# Reworking a nanobody against ribosomal protein uL29, one substitution at a time

One arginine gives this site its character. It sits on a helix of the target, large ribosomal subunit protein uL29 from Holospora, with greasy leucines nearby and a row of acidic residues on another stretch of helix. A binder here has to deal with positive charge, negative charge and oily surface all at once.

All structures and binding effects here are computed predictions; none has been measured.

Target, uL29: MKSKQYLMSLASMSDKELFDELLELLKQKANFSFSRKKPQSEISSHRIRLLRRNVARLKMVMRQRKKEN

Starting nanobody: QVQLQESGGGLVQAGGSLRLSCTVSGRTFATDSLGWFRQAAGKGREFVAAMYGSSGSTYHTDSVKGRFTISKDSAKNTMYLQMNSLKPEDTAVYYCAHYPEFWISRVPALYDNWGQGTQVTVSS

Residues are numbered sequentially along each chain. The arginine is target Arg47. In the starting model, binder Thr31, Asp32, Pro100 and Glu101 bond to it, and Phe102 lies against it. Further along CDR3, Trp103 covers target Leu25, Leu50 and Leu51, Ser105 and Arg106 meet the acidic residues Asp20 and Glu21, and Val107 rests on Tyr6 and Met13. This design is the first baseline.

## Threonine 31 to glutamine, with phenylalanine 102 to glycine

Q: Does binding survive threonine 31 to glutamine in CDR1 and phenylalanine 102 to glycine in CDR3 intact?

A: Yes, and it is predicted to improve. This mutant becomes the baseline. Thr31 hydrogen-bonded to target Arg47; Gln31 does so through its backbone. Phe102 covered Ile43, Arg47, Ile48 and Leu51, whereas Gly102 only grazes Arg47. The pose shifts: the Arg47 bonds of Asp32, Pro100 and Glu101 disappear, while Tyr52 now rests on target Phe32 and Arg47. Perhaps losing the bulky ring lets the loop settle differently, but the two substitutions cannot be separated.

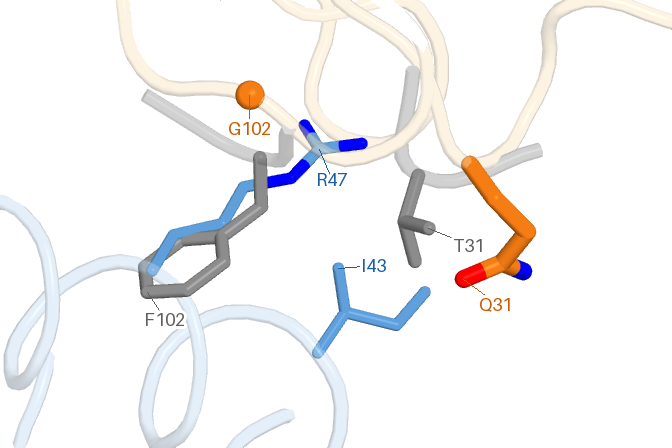
Threonine 31 to glutamine and phenylalanine 102 to glycine near target Ile43 and Arg47, with the old binder laid onto the new pose; old side chains are gray, new ones orange and target residues blue. Each close-up shows one of several predicted models, with close polar atoms joined by dashes; the text counts only contacts that most of the models share.

## Tyrosine 52 to leucine, with valine 107 to isoleucine

Q: Is the pair tyrosine 52 to leucine (CDR2) and valine 107 to isoleucine (CDR3) tolerated without loss of predicted affinity?

A: No, a large loss is predicted, and the baseline stays. Tyr52 hydrogen-bonds to target Gln28 and lies against Gln28, Phe32 and Arg47; Val107 nestles against Tyr6, Met13 and Glu21. With both changed, the model finds no docking it can trust. Leucine lacks tyrosine's aromatic ring, which may matter beside Phe32 and Arg47, though the isoleucine could share the blame.

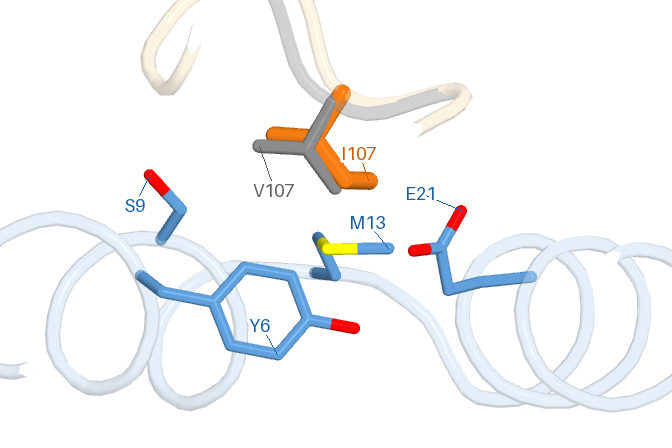
Valine 107 to isoleucine near target Tyr6, Ser9, Met13 and Glu21, with the mutant laid onto the earlier design's pose.

## Glycine 102 to lysine

Q: Suppose glycine 102 to lysine were introduced into CDR3. What would happen to binding?

A: It would probably weaken greatly, by the prediction, so the baseline is kept. Gly102 makes only slight contact with target Arg47, and the lysine mutant has no reliable docked arrangement. A likely reason is charge: lysine places a second positive group close to a positive arginine.

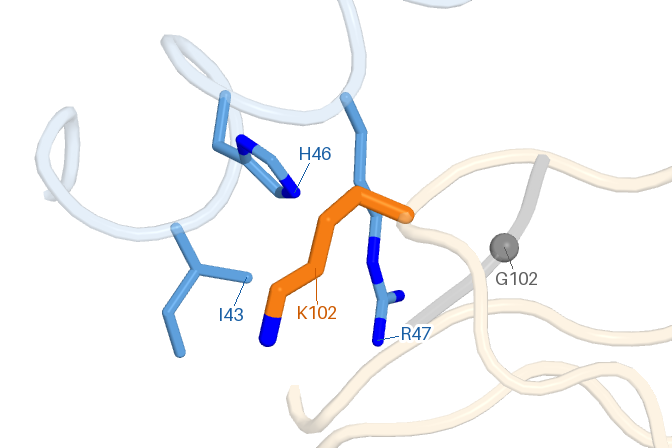
Glycine 102 to lysine near target Ile43, His46 and Arg47, with the mutant laid onto the earlier design's pose.

## Tyrosine 59 to lysine, with isoleucine 104 to serine

Q: Do tyrosine 59 to lysine in CDR2 and isoleucine 104 to serine in CDR3 render the binder less effective at binding the target?

A: Yes, much less effective in the prediction; the baseline is unchanged. Tyr59 rests on target Lys27 and Gln28 and hydrogen-bonds to Asn31. Ile104 lies against Gln28 and bonds to it through its backbone. The mutant yields no dependable pose. Lysine 59 would bring like charge towards Lys27, a plausible problem, but serine also removes an oily side chain, and the pair was tested only together.

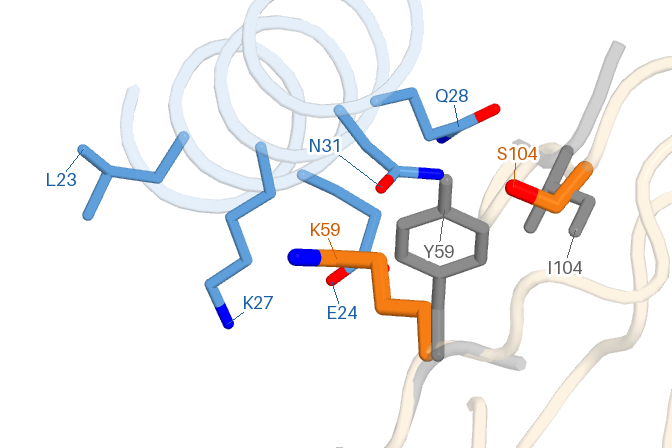
Tyrosine 59 to lysine and isoleucine 104 to serine near target Leu23, Glu24, Lys27, Gln28 and Asn31, with the mutant laid onto the earlier design's pose.

## Tryptophan 103 to tyrosine, with isoleucine 104 to leucine

Q: Does binding survive tryptophan 103 to tyrosine and isoleucine 104 to leucine, neighbours in CDR3, intact?

A: Yes, and it is predicted to improve, making this mutant the new baseline. Trp103 touched target Tyr6, Leu51 and Asn54. Tyr103 covers Leu25, Leu50 and Leu51 and hydrogen-bonds to Asn54. Leu104 keeps the contacts of Ile104 with Gln28. The pose shifts again, and Tyr59 now bonds to Glu21 while Asp62 forms a salt bridge with Lys16. Tyrosine, both aromatic and polar, plausibly suits leucines beside an asparagine, but credit remains shared.

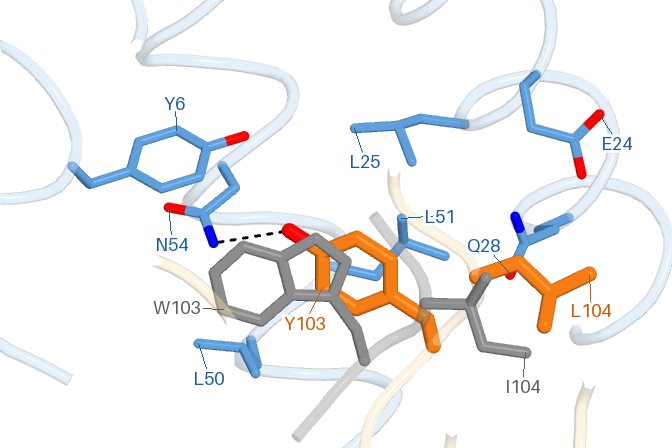
Tryptophan 103 to tyrosine and isoleucine 104 to leucine near target Tyr6, Glu24, Leu25, Gln28, Leu50, Leu51 and Asn54.

## Tyrosine 52 to phenylalanine, with tyrosine 99 to alanine

Q: Are tyrosine 52 to phenylalanine (CDR2) and tyrosine 99 to alanine (CDR3) tolerated without loss of predicted affinity?

A: Yes, tolerated, with predicted affinity about unchanged; the baseline is not replaced. Tyr52 hydrogen-bonds to target Arg47 and lies against it; Phe52 keeps only the second contact. Tyr99 rests on Leu50, and Ala99 has no lasting contact. The salt bridge from Arg106 to Asp20 also goes. The aromatic ring kept at position 52 may be enough to hold that spot.

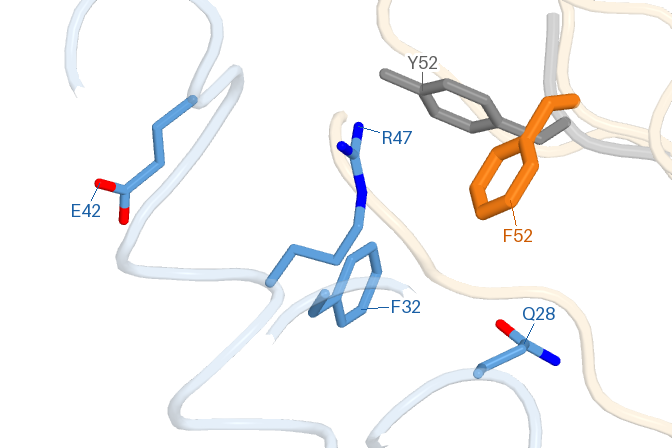
Tyrosine 52 to phenylalanine near target Gln28, Phe32, Glu42 and Arg47.

## Tyrosine 103 to glutamate

Q: Suppose tyrosine 103 to glutamate were introduced into CDR3. What would happen to binding?

A: It would probably weaken greatly, according to the model, and the baseline stands. Tyr103 covers target Leu25, Leu50 and Leu51 and hydrogen-bonds to Asn54. With Glu103 no trustworthy pose emerges. The likely trouble is a charged side chain where the surroundings are mostly leucine.

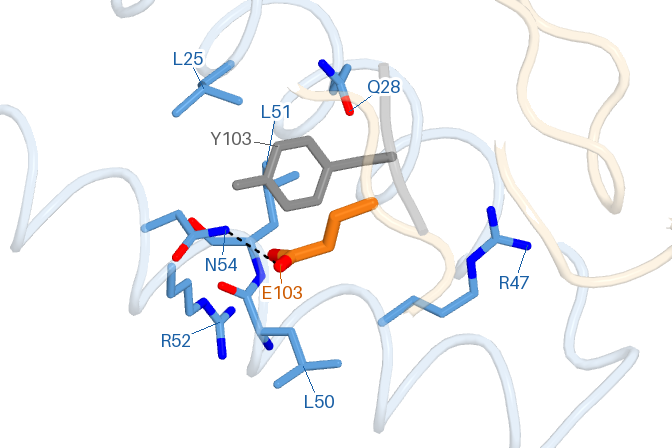
Tyrosine 103 to glutamate near target Leu25, Gln28, Arg47, Leu50, Leu51, Arg52 and Asn54.

## Glutamine 31 to leucine, with glycine 102 to valine

Q: Do glutamine 31 to leucine in CDR1 and glycine 102 to valine in CDR3 render the binder less effective at binding the target?

A: Yes, far less effective by prediction; the baseline remains. Gln31 bonds to target Arg47 through its backbone, and Gly102 just brushes the same residue. The double mutant gives no settled docking. Valine restores bulk where glycine has none, which may disturb the fit, but leucine 31 could equally contribute.

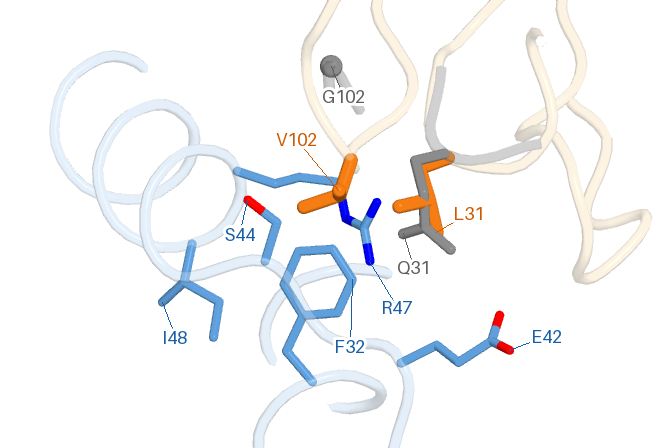
Glycine 102 to valine and glutamine 31 to leucine near target Phe32, Glu42, Ser44, Arg47 and Ile48, with the mutant laid onto the earlier design's pose.

## Tyrosine 103 to arginine, with leucine 104 to phenylalanine

Q: Does binding survive tyrosine 103 to arginine and leucine 104 to phenylalanine, both in CDR3, intact?

A: No, it is predicted to weaken greatly, and the baseline is kept. Tyr103 holds the target leucines and Asn54; Leu104 holds Gln28 with both side chain and backbone. The model places neither replacement with assurance. Arginine, like glutamate before it, puts charge among leucines, a reasonable explanation that leaves phenylalanine's part unknown.

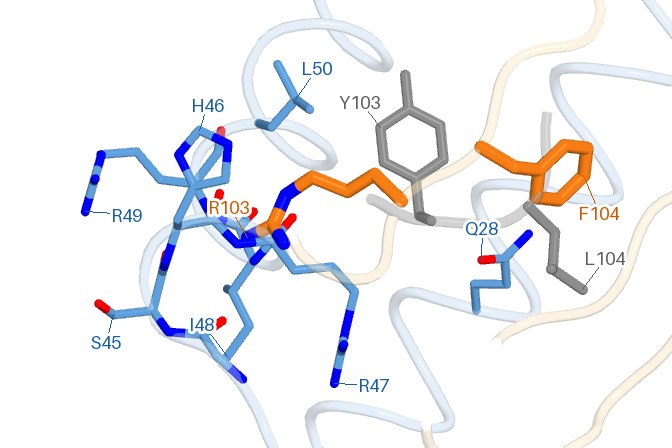
Tyrosine 103 to arginine and leucine 104 to phenylalanine near target Gln28, Ser44, Ser45, His46, Arg47, Ile48, Arg49 and Leu50, with the mutant laid onto the earlier design's pose.

## Leucine 104 to histidine, with arginine 106 to asparagine

Q: Are leucine 104 to histidine and arginine 106 to asparagine in CDR3 tolerated without loss of predicted affinity?

A: No, much of the predicted affinity is lost; the baseline is unchanged. Leu104 sits on target Gln28. Arg106 lies against Met13, Glu17 and Glu21, forms a salt bridge with Asp20, and bonds to Glu21 through its backbone. The mutant has no convincing pose. Asparagine carries no charge to answer these acids, a likely cost, though histidine arrived with it.

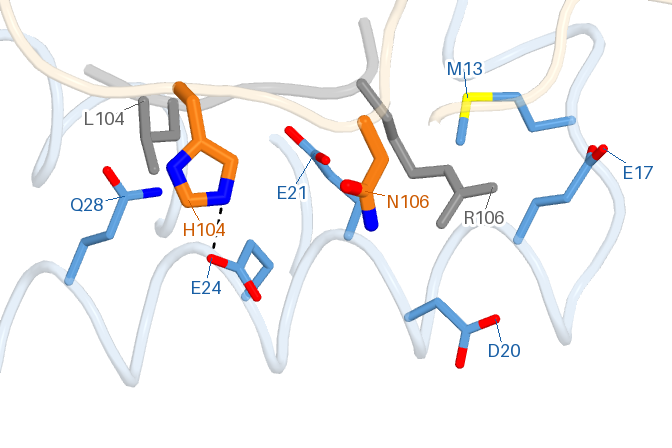
Leucine 104 to histidine and arginine 106 to asparagine near target Met13, Glu17, Asp20, Glu21, Glu24 and Gln28.

## Glutamine 31 to isoleucine, with leucine 104 to valine

Q: Suppose glutamine 31 to isoleucine (CDR1) and leucine 104 to valine (CDR3) were introduced together. What would happen to binding?

A: It would probably weaken greatly, in the model's view, so the baseline stays. Ile31 loses the backbone bond to target Arg47. Val104 keeps its backbone bond to Gln28 but not the side-chain contact, perhaps because valine is smaller. Elsewhere, Tyr59 loses its bond to Glu21, Tyr99 its contact with Leu50, and Glu101 its bond to Ser44. The two substitutions remain entangled.

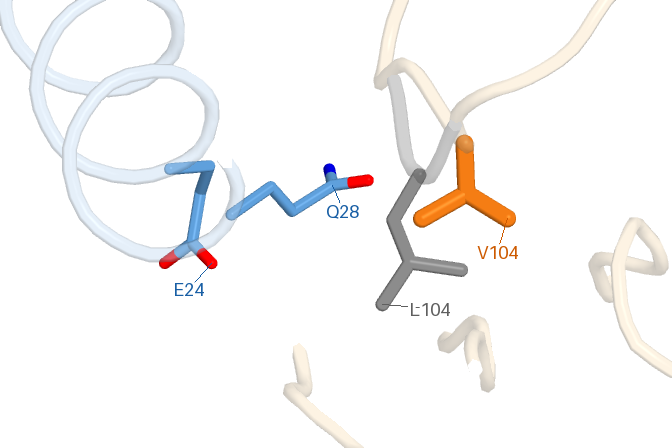
Leucine 104 to valine near target Glu24 and Gln28.

## Leucine 104 to histidine

Q: Does leucine 104 to histidine, made alone in CDR3, render the binder less effective at binding the target?

A: No; it is predicted to be about equally effective, and the baseline is retained. Leu104 touches only target Gln28. His104 keeps that contact and the backbone bond, and its side chain adds hydrogen bonds to Gln28 and Glu24. Its polar ring plausibly offsets the lost oily surface. Since histidine alone is tolerated, the earlier failure alongside asparagine 106 points towards the loss of Arg106, or to the combination.

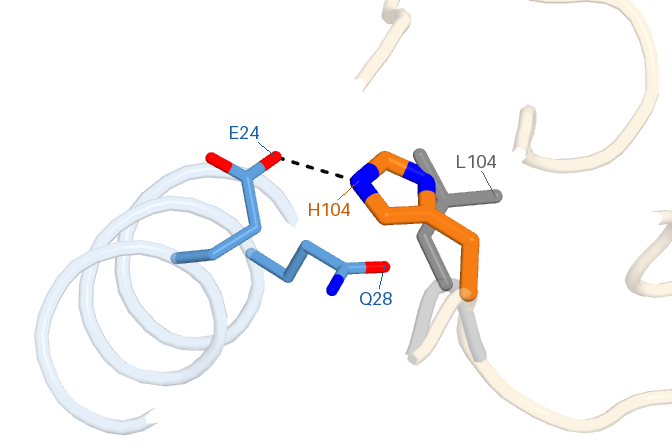
Leucine 104 to histidine near target Glu24 and Gln28.

## Tyrosine 99 to leucine, with leucine 110 to isoleucine

Q: Does binding survive tyrosine 99 to leucine and leucine 110 to isoleucine, both in CDR3, intact?

A: Yes, intact, with little predicted change; the baseline stays. Tyr99 rests on target Leu50, which Leu99 meets only lightly. Leu110 also touches Leu50, while Ile110 turns up against Tyr6 instead. Both replacements remain oily, which may be why the exchange costs little.

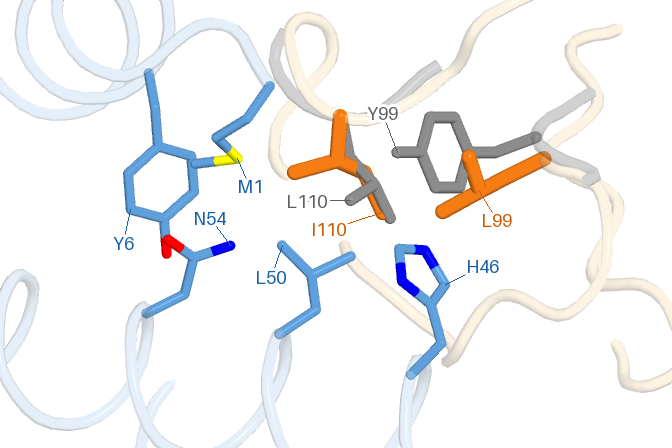
Leucine 110 to isoleucine and tyrosine 99 to leucine near target Met1, Tyr6, His46, Leu50 and Asn54.

## Serine 105 to valine

Q: Is serine 105 to valine in CDR3 tolerated without loss of predicted affinity?

A: No, a large loss is predicted, and the baseline holds. Ser105 hydrogen-bonds to target Glu21. The valine mutant has no pose the model can stand behind. Valine's side chain cannot hydrogen-bond, so an acidic partner is probably left unsatisfied.

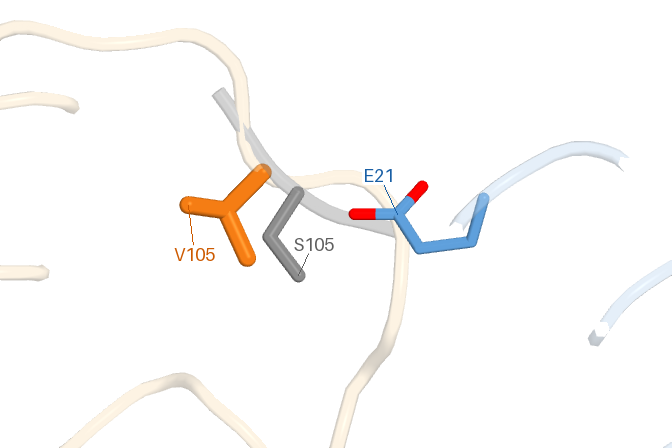
Serine 105 to valine near target Glu21.

## Tyrosine 103 to alanine

Q: Suppose tyrosine 103 to alanine were introduced into CDR3. What would happen to binding?

A: It would probably weaken greatly, the prediction says, leaving the baseline in place. Tyr103 spans target Leu25, Leu50 and Leu51 and bonds to Asn54; Ala103 reaches only Leu51. Leu110 gains contact with Tyr6, but Glu101 loses its bond to Ser44. Alanine is probably too small to fill tyrosine's place.

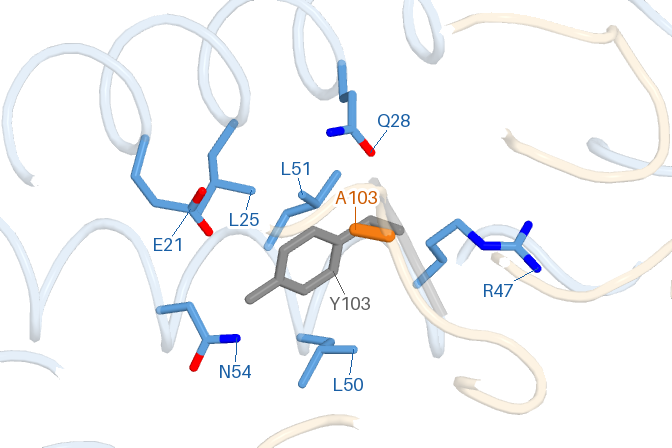
Tyrosine 103 to alanine near target Glu21, Leu25, Gln28, Arg47, Leu50, Leu51 and Asn54.

## Glutamate 101 to serine

Q: Does glutamate 101 to serine in CDR3 render the binder less effective at binding the target?

A: No, more effective, by prediction, and this mutant becomes the baseline. Glu101 hydrogen-bonds to target Ser44; Ser101 gives that up and only skims Arg47. Leu110 gains contact with Tyr6. These contacts do not clearly explain the improvement. They do show that an acid near Arg47 is not automatically an asset.

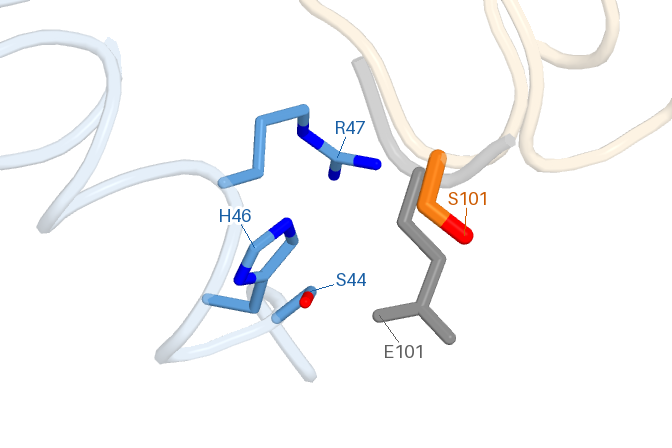
Glutamate 101 to serine near target Ser44, His46 and Arg47.

## Proline 108 to isoleucine

Q: Does binding survive proline 108 to isoleucine in CDR3 intact?

A: Yes, and it is predicted to improve, so the baseline moves to this mutant. Pro108 and Ile108 alike make only marginal contact with target Ser9. Tyr59 gains a hydrogen bond to the backbone of Glu21. Nothing at position 108 itself accounts for the gain.

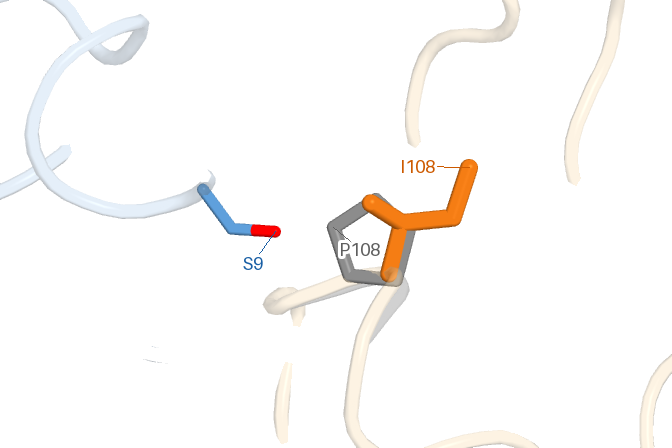
Proline 108 to isoleucine near target Ser9.

## The design that results

The last mutant is the overall best, and is predicted to bind far better than the starting nanobody. It carries glutamine 31, serine 101, glycine 102, tyrosine 103, leucine 104 and isoleucine 108.

Final nanobody: QVQLQESGGGLVQAGGSLRLSCTVSGRTFAQDSLGWFRQAAGKGREFVAAMYGSSGSTYHTDSVKGRFTISKDSAKNTMYLQMNSLKPEDTAVYYCAHYPSGYLSRVIALYDNWGQGTQVTVSS

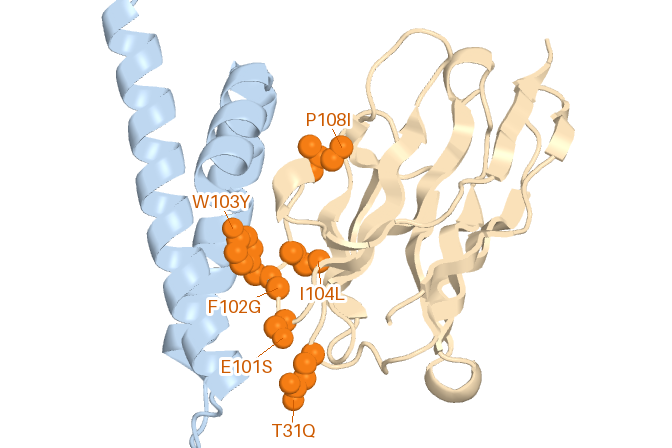
The whole final complex, with the target pale blue, the binder pale orange and the side chains that differ from the start shown as orange spheres.

## What this target wants from a binder

The predictions favor a neutral aromatic at position 103, facing target Leu25, Leu50, Leu51 and Asn54. Tyrosine serves well there; alanine and glutamate each fail alone, and arginine fails in a pair. Position 105 wants a side chain that can hydrogen-bond to Glu21, as serine does and valine cannot.

Position 106 probably wants positive charge facing Glu17, Asp20 and Glu21, although its loss was tested only alongside histidine 104. Position 104 accepts leucine or histidine over Gln28; serine, phenylalanine and valine appear only in failing pairs, so their own effects are uncertain.

Around Arg47, the predictions favor restraint. Glycine suits position 102, lysine is strongly disfavored, and valine is suspect. Serine at 101 beats glutamate. Position 52 seems to need an aromatic ring more than a hydroxyl, and oily replacements at 31 are doubtful; both lessons rest on paired substitutions. Position 99 looks forgiving, again from pairs.

Above all, avoid charge among the leucines, added positive charge beside Arg47, and the loss of hydrogen bonding to Glu21.